# Mutations in a minibinder against phosphoribosyl-ATP pyrophosphatase

The site on this phosphoribosyl-ATP pyrophosphatase from Actinomycetota posed a problem of mixed chemistry. Aromatic and methionine side chains lay among glutamates and lysines, so a binder had to cover nonpolar surface without leaving the neighboring charges deprived of both water and partners.

Target sequence, possibly a single domain: MTFEELYNLLEQKKLANPDESNSAMYLALGSSAIGKKVLEEAAESWMAAEFESKENTCAEIAQLLYWTALLAVSANISLEELQNEL

Starting minibinder, 84 residues: HRNRREERRLRRILIIILLLLLILRDDADEDDEDEIIEIIETVIEIIRSDDINEETVRHLVRPVRSLLRRIRREEGEDDFDFLV

Structure prediction before any mutation:
Amino acid sequence: MTFEELYNLLEQKKLANPDESNSAMYLALGSSAIGKKVLEEAAESWMAAEFESKENTCAEIAQLLYWTALLAVSANISLEELQNEL
Amino acid sequence: HRNRREERRLRRILIIILLLLLILRDDADEDDEDEIIEIIETVIEIIRSDDINEETVRHLVRPVRSLLRRIRREEGEDDFDFLV
């Protein structure tokens, strides 16, 4: 899955049933809940990079990308807007 | 030099672990909260010590990661299908 494909999927989850999708559930909970997950995953990514395998580090960073994308979607930021800041 | 750069790096990692534990404590049940508090106390003792080294921090990281995986299983967040 590419990051663009992930982002588009998460935008579709804004309209999905919270009971049927974890992404939709977190979007309904809001940025406070999503922000906590971003902080958790950032810490896990750093710990994995410092002390664990490349494979574990890759898995944690992928989770961090997911949660940061979900946070951006929750703030109504389009992928184009986000990419213009890169 | 006397590994001051390494001690600063490890101290920053300990502070990040502490932040993570405080976030997890906010939503923990009573049994998890007791374990989290015990680890927090250990982290604080290590942060205040003059002998911070990689082995000490690594031995702390293992139980923190194990705790996180257990909490995520209890919340059903292990299922990567939830990313979609």

The binder met the target through helix 1, helix 3 and a C-terminal loop. Each candidate was made from the best design so far, called the parent, and compared with it. All structures and changes in binding described here were computed predictions, not experimental observations.

## D79G

D79G was predicted to be neutral, and the parent was kept. Binder loop residue D79 had no steady partner on the target. The candidate could not be placed with confidence, so the contacts of the glycine remained unknown.

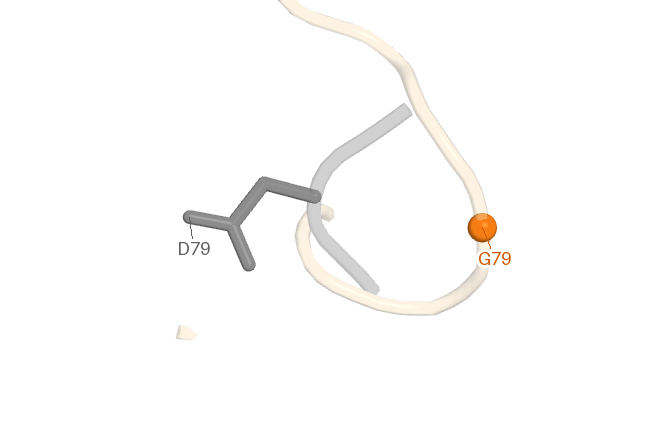
D79G laid onto the parent's pose, with the old side chain gray and the new residue orange; target residues, blue in close-ups, are too distant to be drawn. Only one of the repeated predictions is pictured each time, with dashes for its possible hydrogen bonds; only those that persist from model to model count as bonds in the text.

## I13L + F80I

Predicted affinity rose with I13L + F80I, and this candidate became the parent. In helix 1, L13 kept the contacts with target W46 and F51 but lost E50. In the loop, F80 had only grazed target Q63, whereas I80 settled against A62, Q63 and Y66. Binder L83 also gained a main-chain hydrogen bond with target N22. A better-seated loop was a plausible explanation, although neither mutation was tested alone.

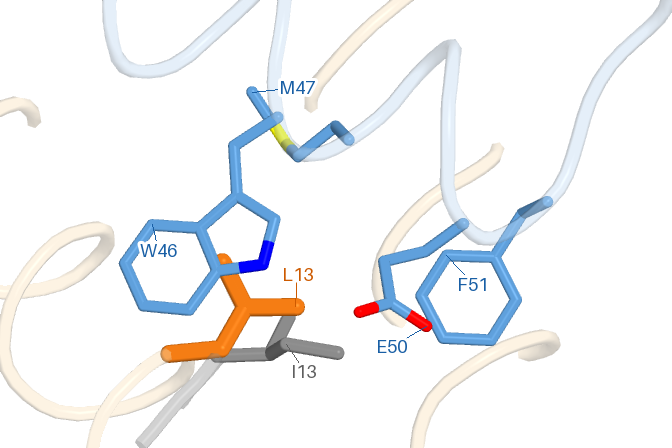
I13L with target W46, M47, E50 and F51.

## I16V + I23L + F82E

The combination I16V + I23L + F82E came out ahead in the prediction and was carried forward. The pose shifted, and in helix 1, V16 reached target A43 as well as W46. Where I23 had met only target K36, L23 also covered L39 and E40. Loop residue F82 had brushed target N22, while E82 formed hydrogen bonds to S21 and the N22 backbone, suggesting that this polar patch suited a carboxylate better than a ring. Any of the three could have contributed.

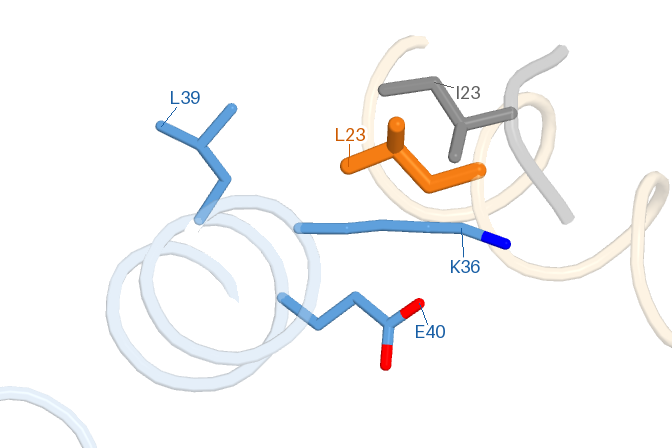
I23L with target K36, L39 and E40.

## L20Y + L83G

L20Y + L83G was predicted to be strongly deleterious and was discarded. L20 in helix 1 had rested on target E40, A43 and E44, and loop residue L83 on target L10, K13 and Y66. No reliable pose emerged for the candidate. Crowding by tyrosine or the loss of the loop's leucine side chain could each have been responsible.

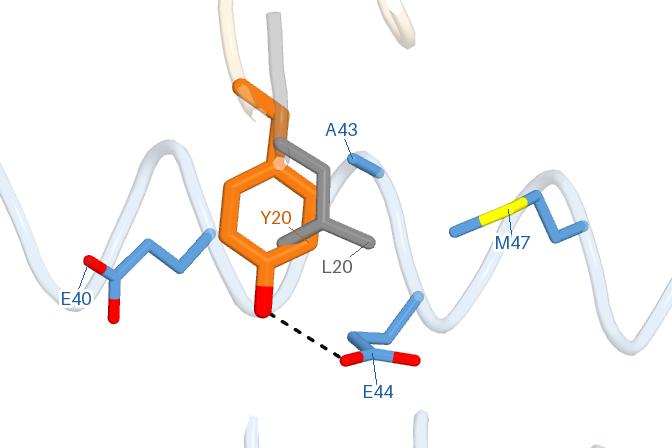
L20Y with target E40, A43, E44 and M47.

## L23H

With L23H alone, predicted affinity fell, so leucine stayed. L23 had spanned target K36, L39 and E40, but histidine retained only packing against K36, and the backbone hydrogen bond to that residue disappeared. A flat, polar ring was probably a poorer match for target L39 and the methylene groups of its charged neighbors.

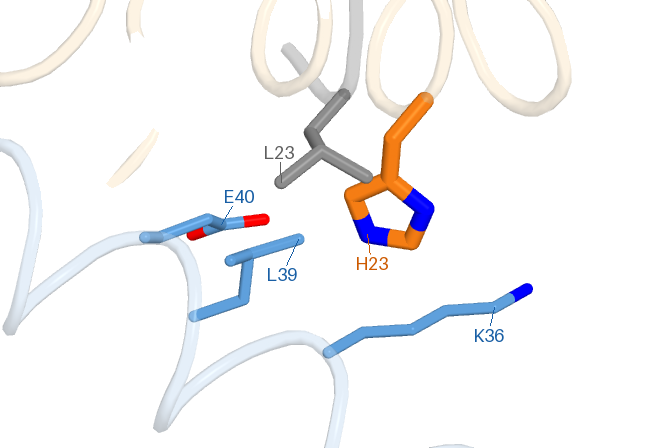
L23H with target K36, L39 and E40.

## D79G in a later parent

When D79G was made in the current parent, the predicted effect was positive, and it was adopted. Here D79 lay against target Y66, while G79 only skimmed Q63, Y66 and W67. The adjacent binder residue I80 gained contact with target M1 and a backbone hydrogen bond to Q63, although it left A62. Glycine may have let the loop settle while removing a charge from beside an aromatic ring. Its earlier neutrality suggested that the benefit depended on the surrounding sequence.

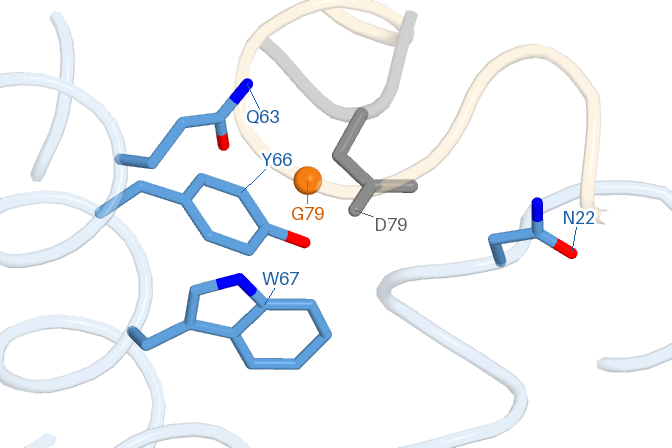
D79G with target N22, Q63, Y66 and W67.

## V16T + G79R

The V16T + G79R candidate was expected to be a weaker binder and was set aside. T16 preserved valine's contacts with target A43 and W46 but brought a hydroxyl to a nonpolar spot. R79 reached target N22, Y66 and W67, while binder I80 lost target M1 and its hydrogen bond to Q63. Either the added polarity or the rearranged loop might have carried the cost.

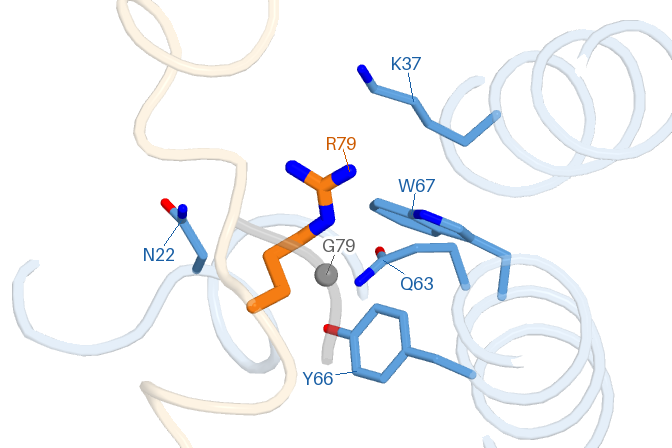
G79R with target N22, K37, Q63, Y66 and W67.

## V61L + G79I

Predicted affinity fell sharply for V61L + G79I, leaving the parent unchanged. In helix 3, V61 had touched target M47 and F51, whereas L61 kept only F51. Binder R58, V64 and R65 also lost interactions with target F51, M47 and E44, respectively, as though the longer side chain had displaced the helix. I79 leaned on target Y66 but would also have restricted the loop, so the cause remained unresolved.

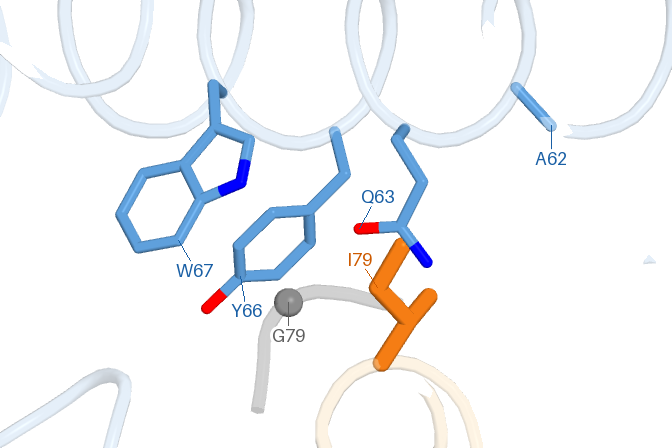
G79I with target A62, Q63, Y66 and W67.

## R12S + D78P

R12S + D78P was predicted to be beneficial and became the parent. In helix 1, R12 had lacked a steady partner, and S12 scarcely reached target W46. In the loop, P78 gave up the aspartate's salt bridge to target K37, kept W67 and added N22. Proline may have steadied the loop while offering a nonpolar ring to the tryptophan, but its share of the gain was not isolated.

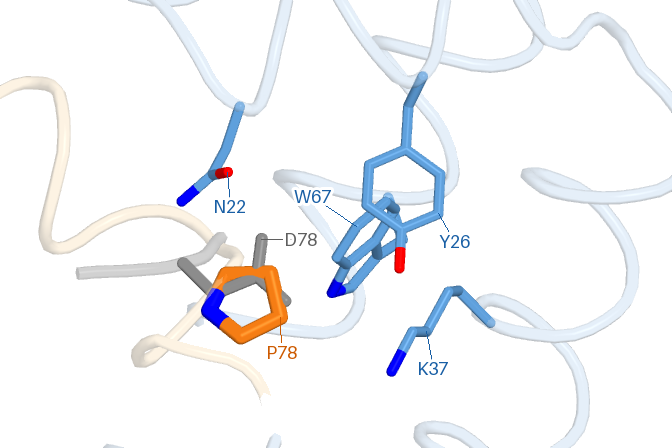
D78P with target N22, Y26, K37 and W67.

## L23V + E54D

The pair L23V + E54D came out behind in the prediction and was dropped. V23 still met target K36 and L39 but no longer E40, and binder L20 lost target A43 and E44. Position 54 in helix 3 made only glancing contact with target F51 as either acid. Valine's shorter reach therefore seemed the likelier cause.

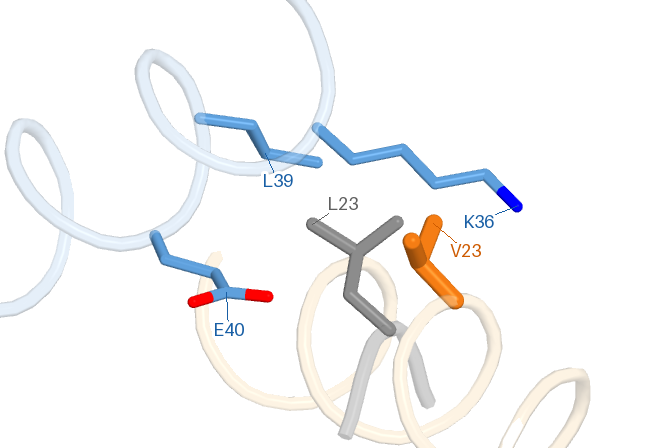
L23V with target K36, L39 and E40.

## L13V + G79Y

For L13V + G79Y, the predicted effect was negative, and neither mutation was retained. V13 contacted target W46, E50 and F51, as leucine had. Y79 lay against target Y66, while binder I80 lost both that contact and its hydrogen bond to target Q63. The tyrosine may have competed with its neighbor, though looser packing by valine could not be excluded.

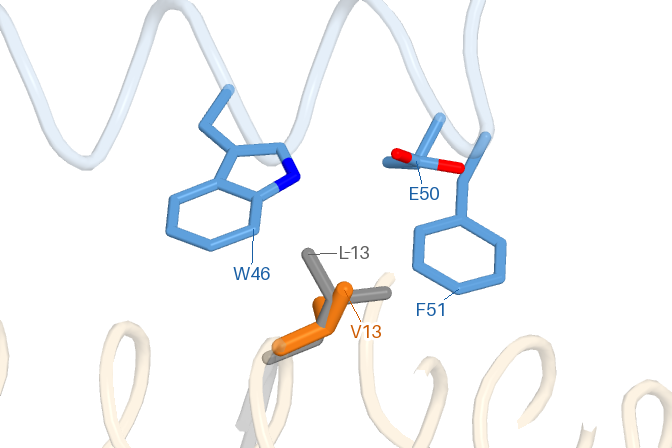
L13V with target W46, E50 and F51.

## I17A + S49E + R58K

The I17A + S49E + R58K candidate was expected to be a much weaker binder and went no further. A17 in helix 1 lost isoleucine's contact with target M47, and loop position 49 had no steady partner before or after. In helix 3, K58 still lay against target F51 but lacked arginine's hydrogen bond to its backbone. Binder L20 and L23 also lost some packing. Both helices were thus affected, and this comparison could not separate the causes.

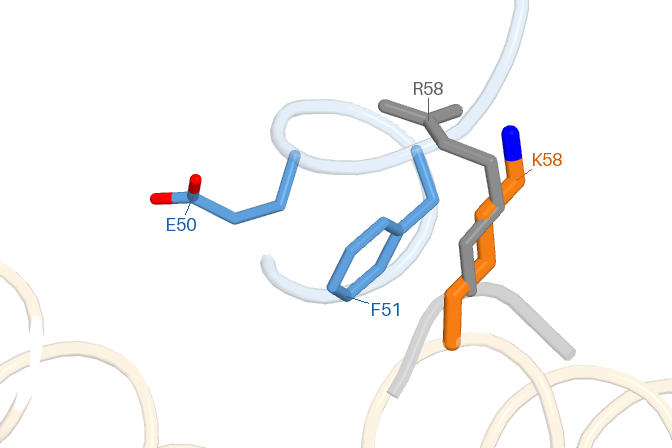
R58K with target E50 and F51.

## D27F + I80F

D27F + I80F had a strongly negative predicted effect, and the parent stood. D27 in helix 1 had formed a salt bridge with target K36, whereas F27 found no lasting contact. F80 kept target M1 and the backbone hydrogen bond to Q63 but exchanged packing on Q63 and Y66 for L6. The missing charge pair and the redirected loop side chain were both credible costs.

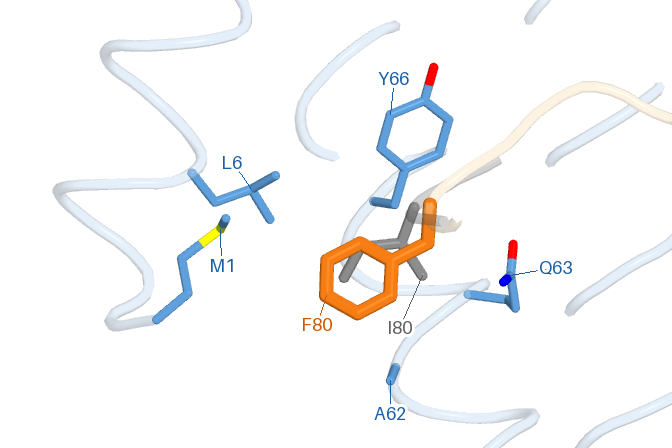
I80F with target M1, L6, A62, Q63 and Y66.

## E54Y + V61A

Predicted affinity fell with E54Y + V61A, which was not kept. Y54 packed against target F51 and added a hydrogen bond to the E50 backbone. A61 still touched target M47 and F51 but lost E52, and binder L20 and L23 shed contacts. Alanine may have underfilled the space beneath helix 3, or tyrosine may have tilted the binder.

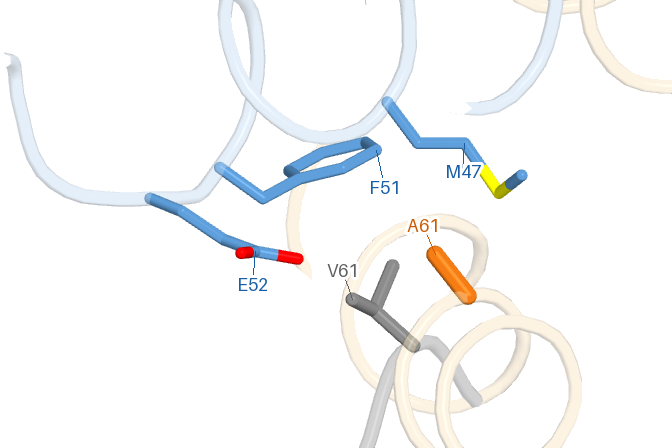
V61A with target M47, F51 and E52.

## I37D + L68A

The I37D + L68A candidate was expected to be a stronger binder and replaced the parent. Position 37 in helix 2 had no steady target contact in either form. In helix 3, L68 had pressed on target E44, which A68 hardly reached. Binder R65 gained packing against target E44, M47 and E52, although binder R58 lost its hydrogen bond to target F51. Removing nonpolar bulk beside a carboxylate may have made room for R65, but a contribution from D37 remained possible.

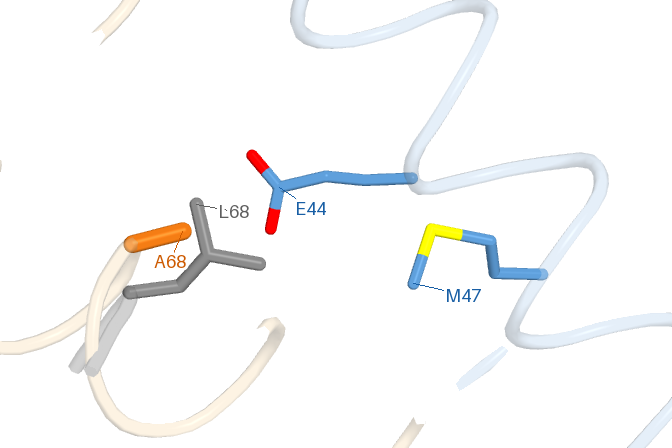
L68A with target E44 and M47.

## I17A

On its own, I17A came out about level in the prediction, and isoleucine was retained. Packing against target M47 dwindled to a marginal touch, so this contact appeared dispensable in the current parent. I17A alone was therefore unlikely to explain the large predicted loss with I17A + S49E + R58K.

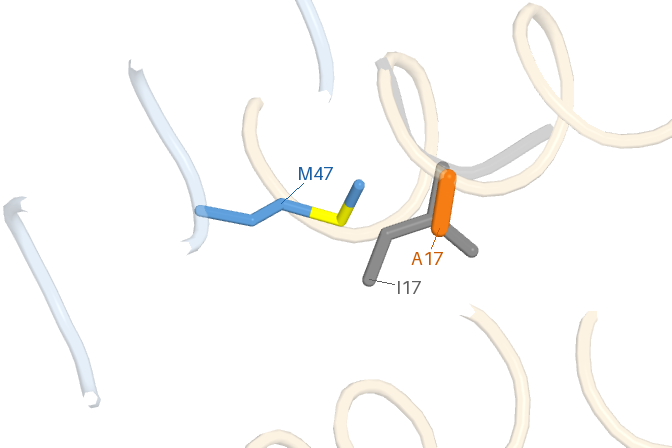
I17A with target M47.

## L24R

L24R was predicted to be deleterious and was not adopted. L24 in helix 1 had only grazed target E40, whereas R24 formed a salt bridge with E44. Meanwhile, binder L13 lost target E50 and binder L20 lost target E44. The new charge pair apparently did not repay the disturbed packing and the cost of drawing arginine out of water.

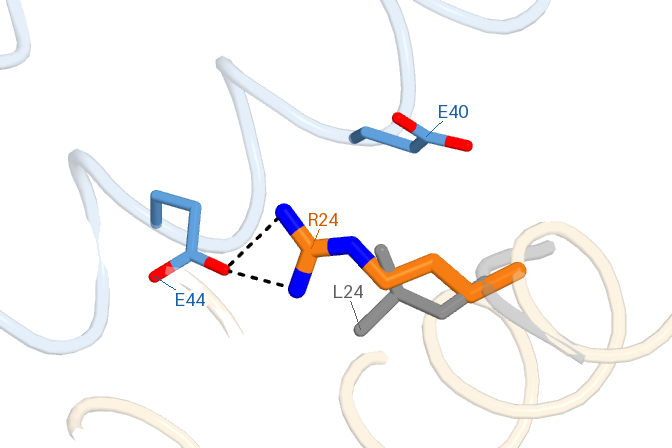
L24R with target E40 and E44.

## S49E + D81S

Predicted affinity was essentially unchanged by S49E + D81S, and the parent remained. Loop position 49 still had no steady partner, and loop position 81 only skimmed target Q63 with either side chain. Together with the I17A result, this pointed to R58K in the earlier triple mutant. The inference was tentative, because the parents differed and the R58 hydrogen bond had since been lost in an improved candidate.

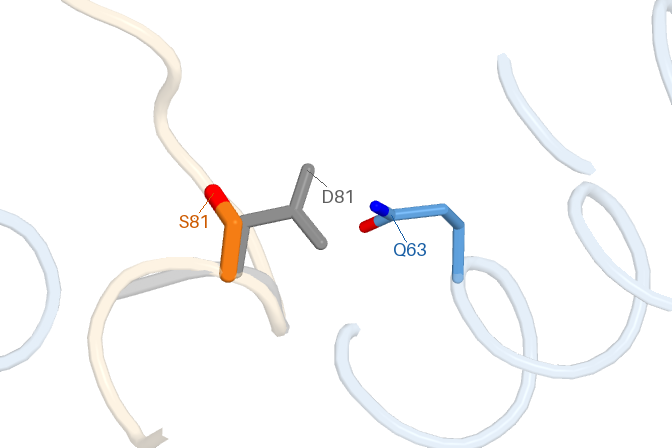
D81S with target Q63.

## The final design and the preferences of the site

The best design was the I37D + L68A candidate, which came out far ahead of the start in the prediction and had a confidently modelled interface. In all, it carried R12S + I13L + I16V + I23L + I37D + L68A + D78P + D79G + F80I + F82E.

Final sequence: HRNRREERRLRSLLIVILLLLLLLRDDADEDDEDEIDEIIETVIEIIRSDDINEETVRHLVRPVRSLARRIRREEGEPGIDELV

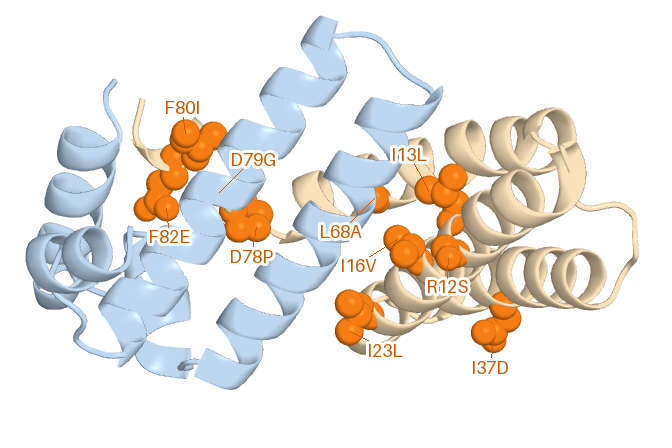
The whole final complex, with the target pale blue, the binder pale orange and the side chains that differ from the start as orange spheres.

On helix 1, the predictions favored a stripe of aliphatic side chains: L13 and V16 around target W46, L20 over target A43, and L23 across target K36, L39 and E40. Charge pairs flanked this stripe, joining binder R9 to target E50 and binder D26 and D27 to target K36. On helix 3, V57, R58, V61 and V64 covered the patch formed by target M47 and F51, while binder R65 and R72 paired with target glutamates on either side of a small residue at 68.

In the binder's loop, the favored arrangement placed proline at 78 against target W67, glycine at 79, and aliphatic I80 and L83 against target Y66. Binder E82 supplied hydrogen bonds to target S21, N22 and S23 and a salt bridge to K13. Most of these preferences rested on combined mutations or modelled contacts, with leucine over histidine at 23 and glycine over aspartate at 79 among the few tested singly.

The predictions argued against histidine at binder position 23 and arginine at 24. With less certainty, they also disfavored large side chains at 79, aromatic residues at 20, 27 or 80, threonine at 16, lysine at 58, resizing V61, and shortening L13, L23 or L83. Overall, they favored side chains that fitted without displacing their neighbors over those that simply added a contact.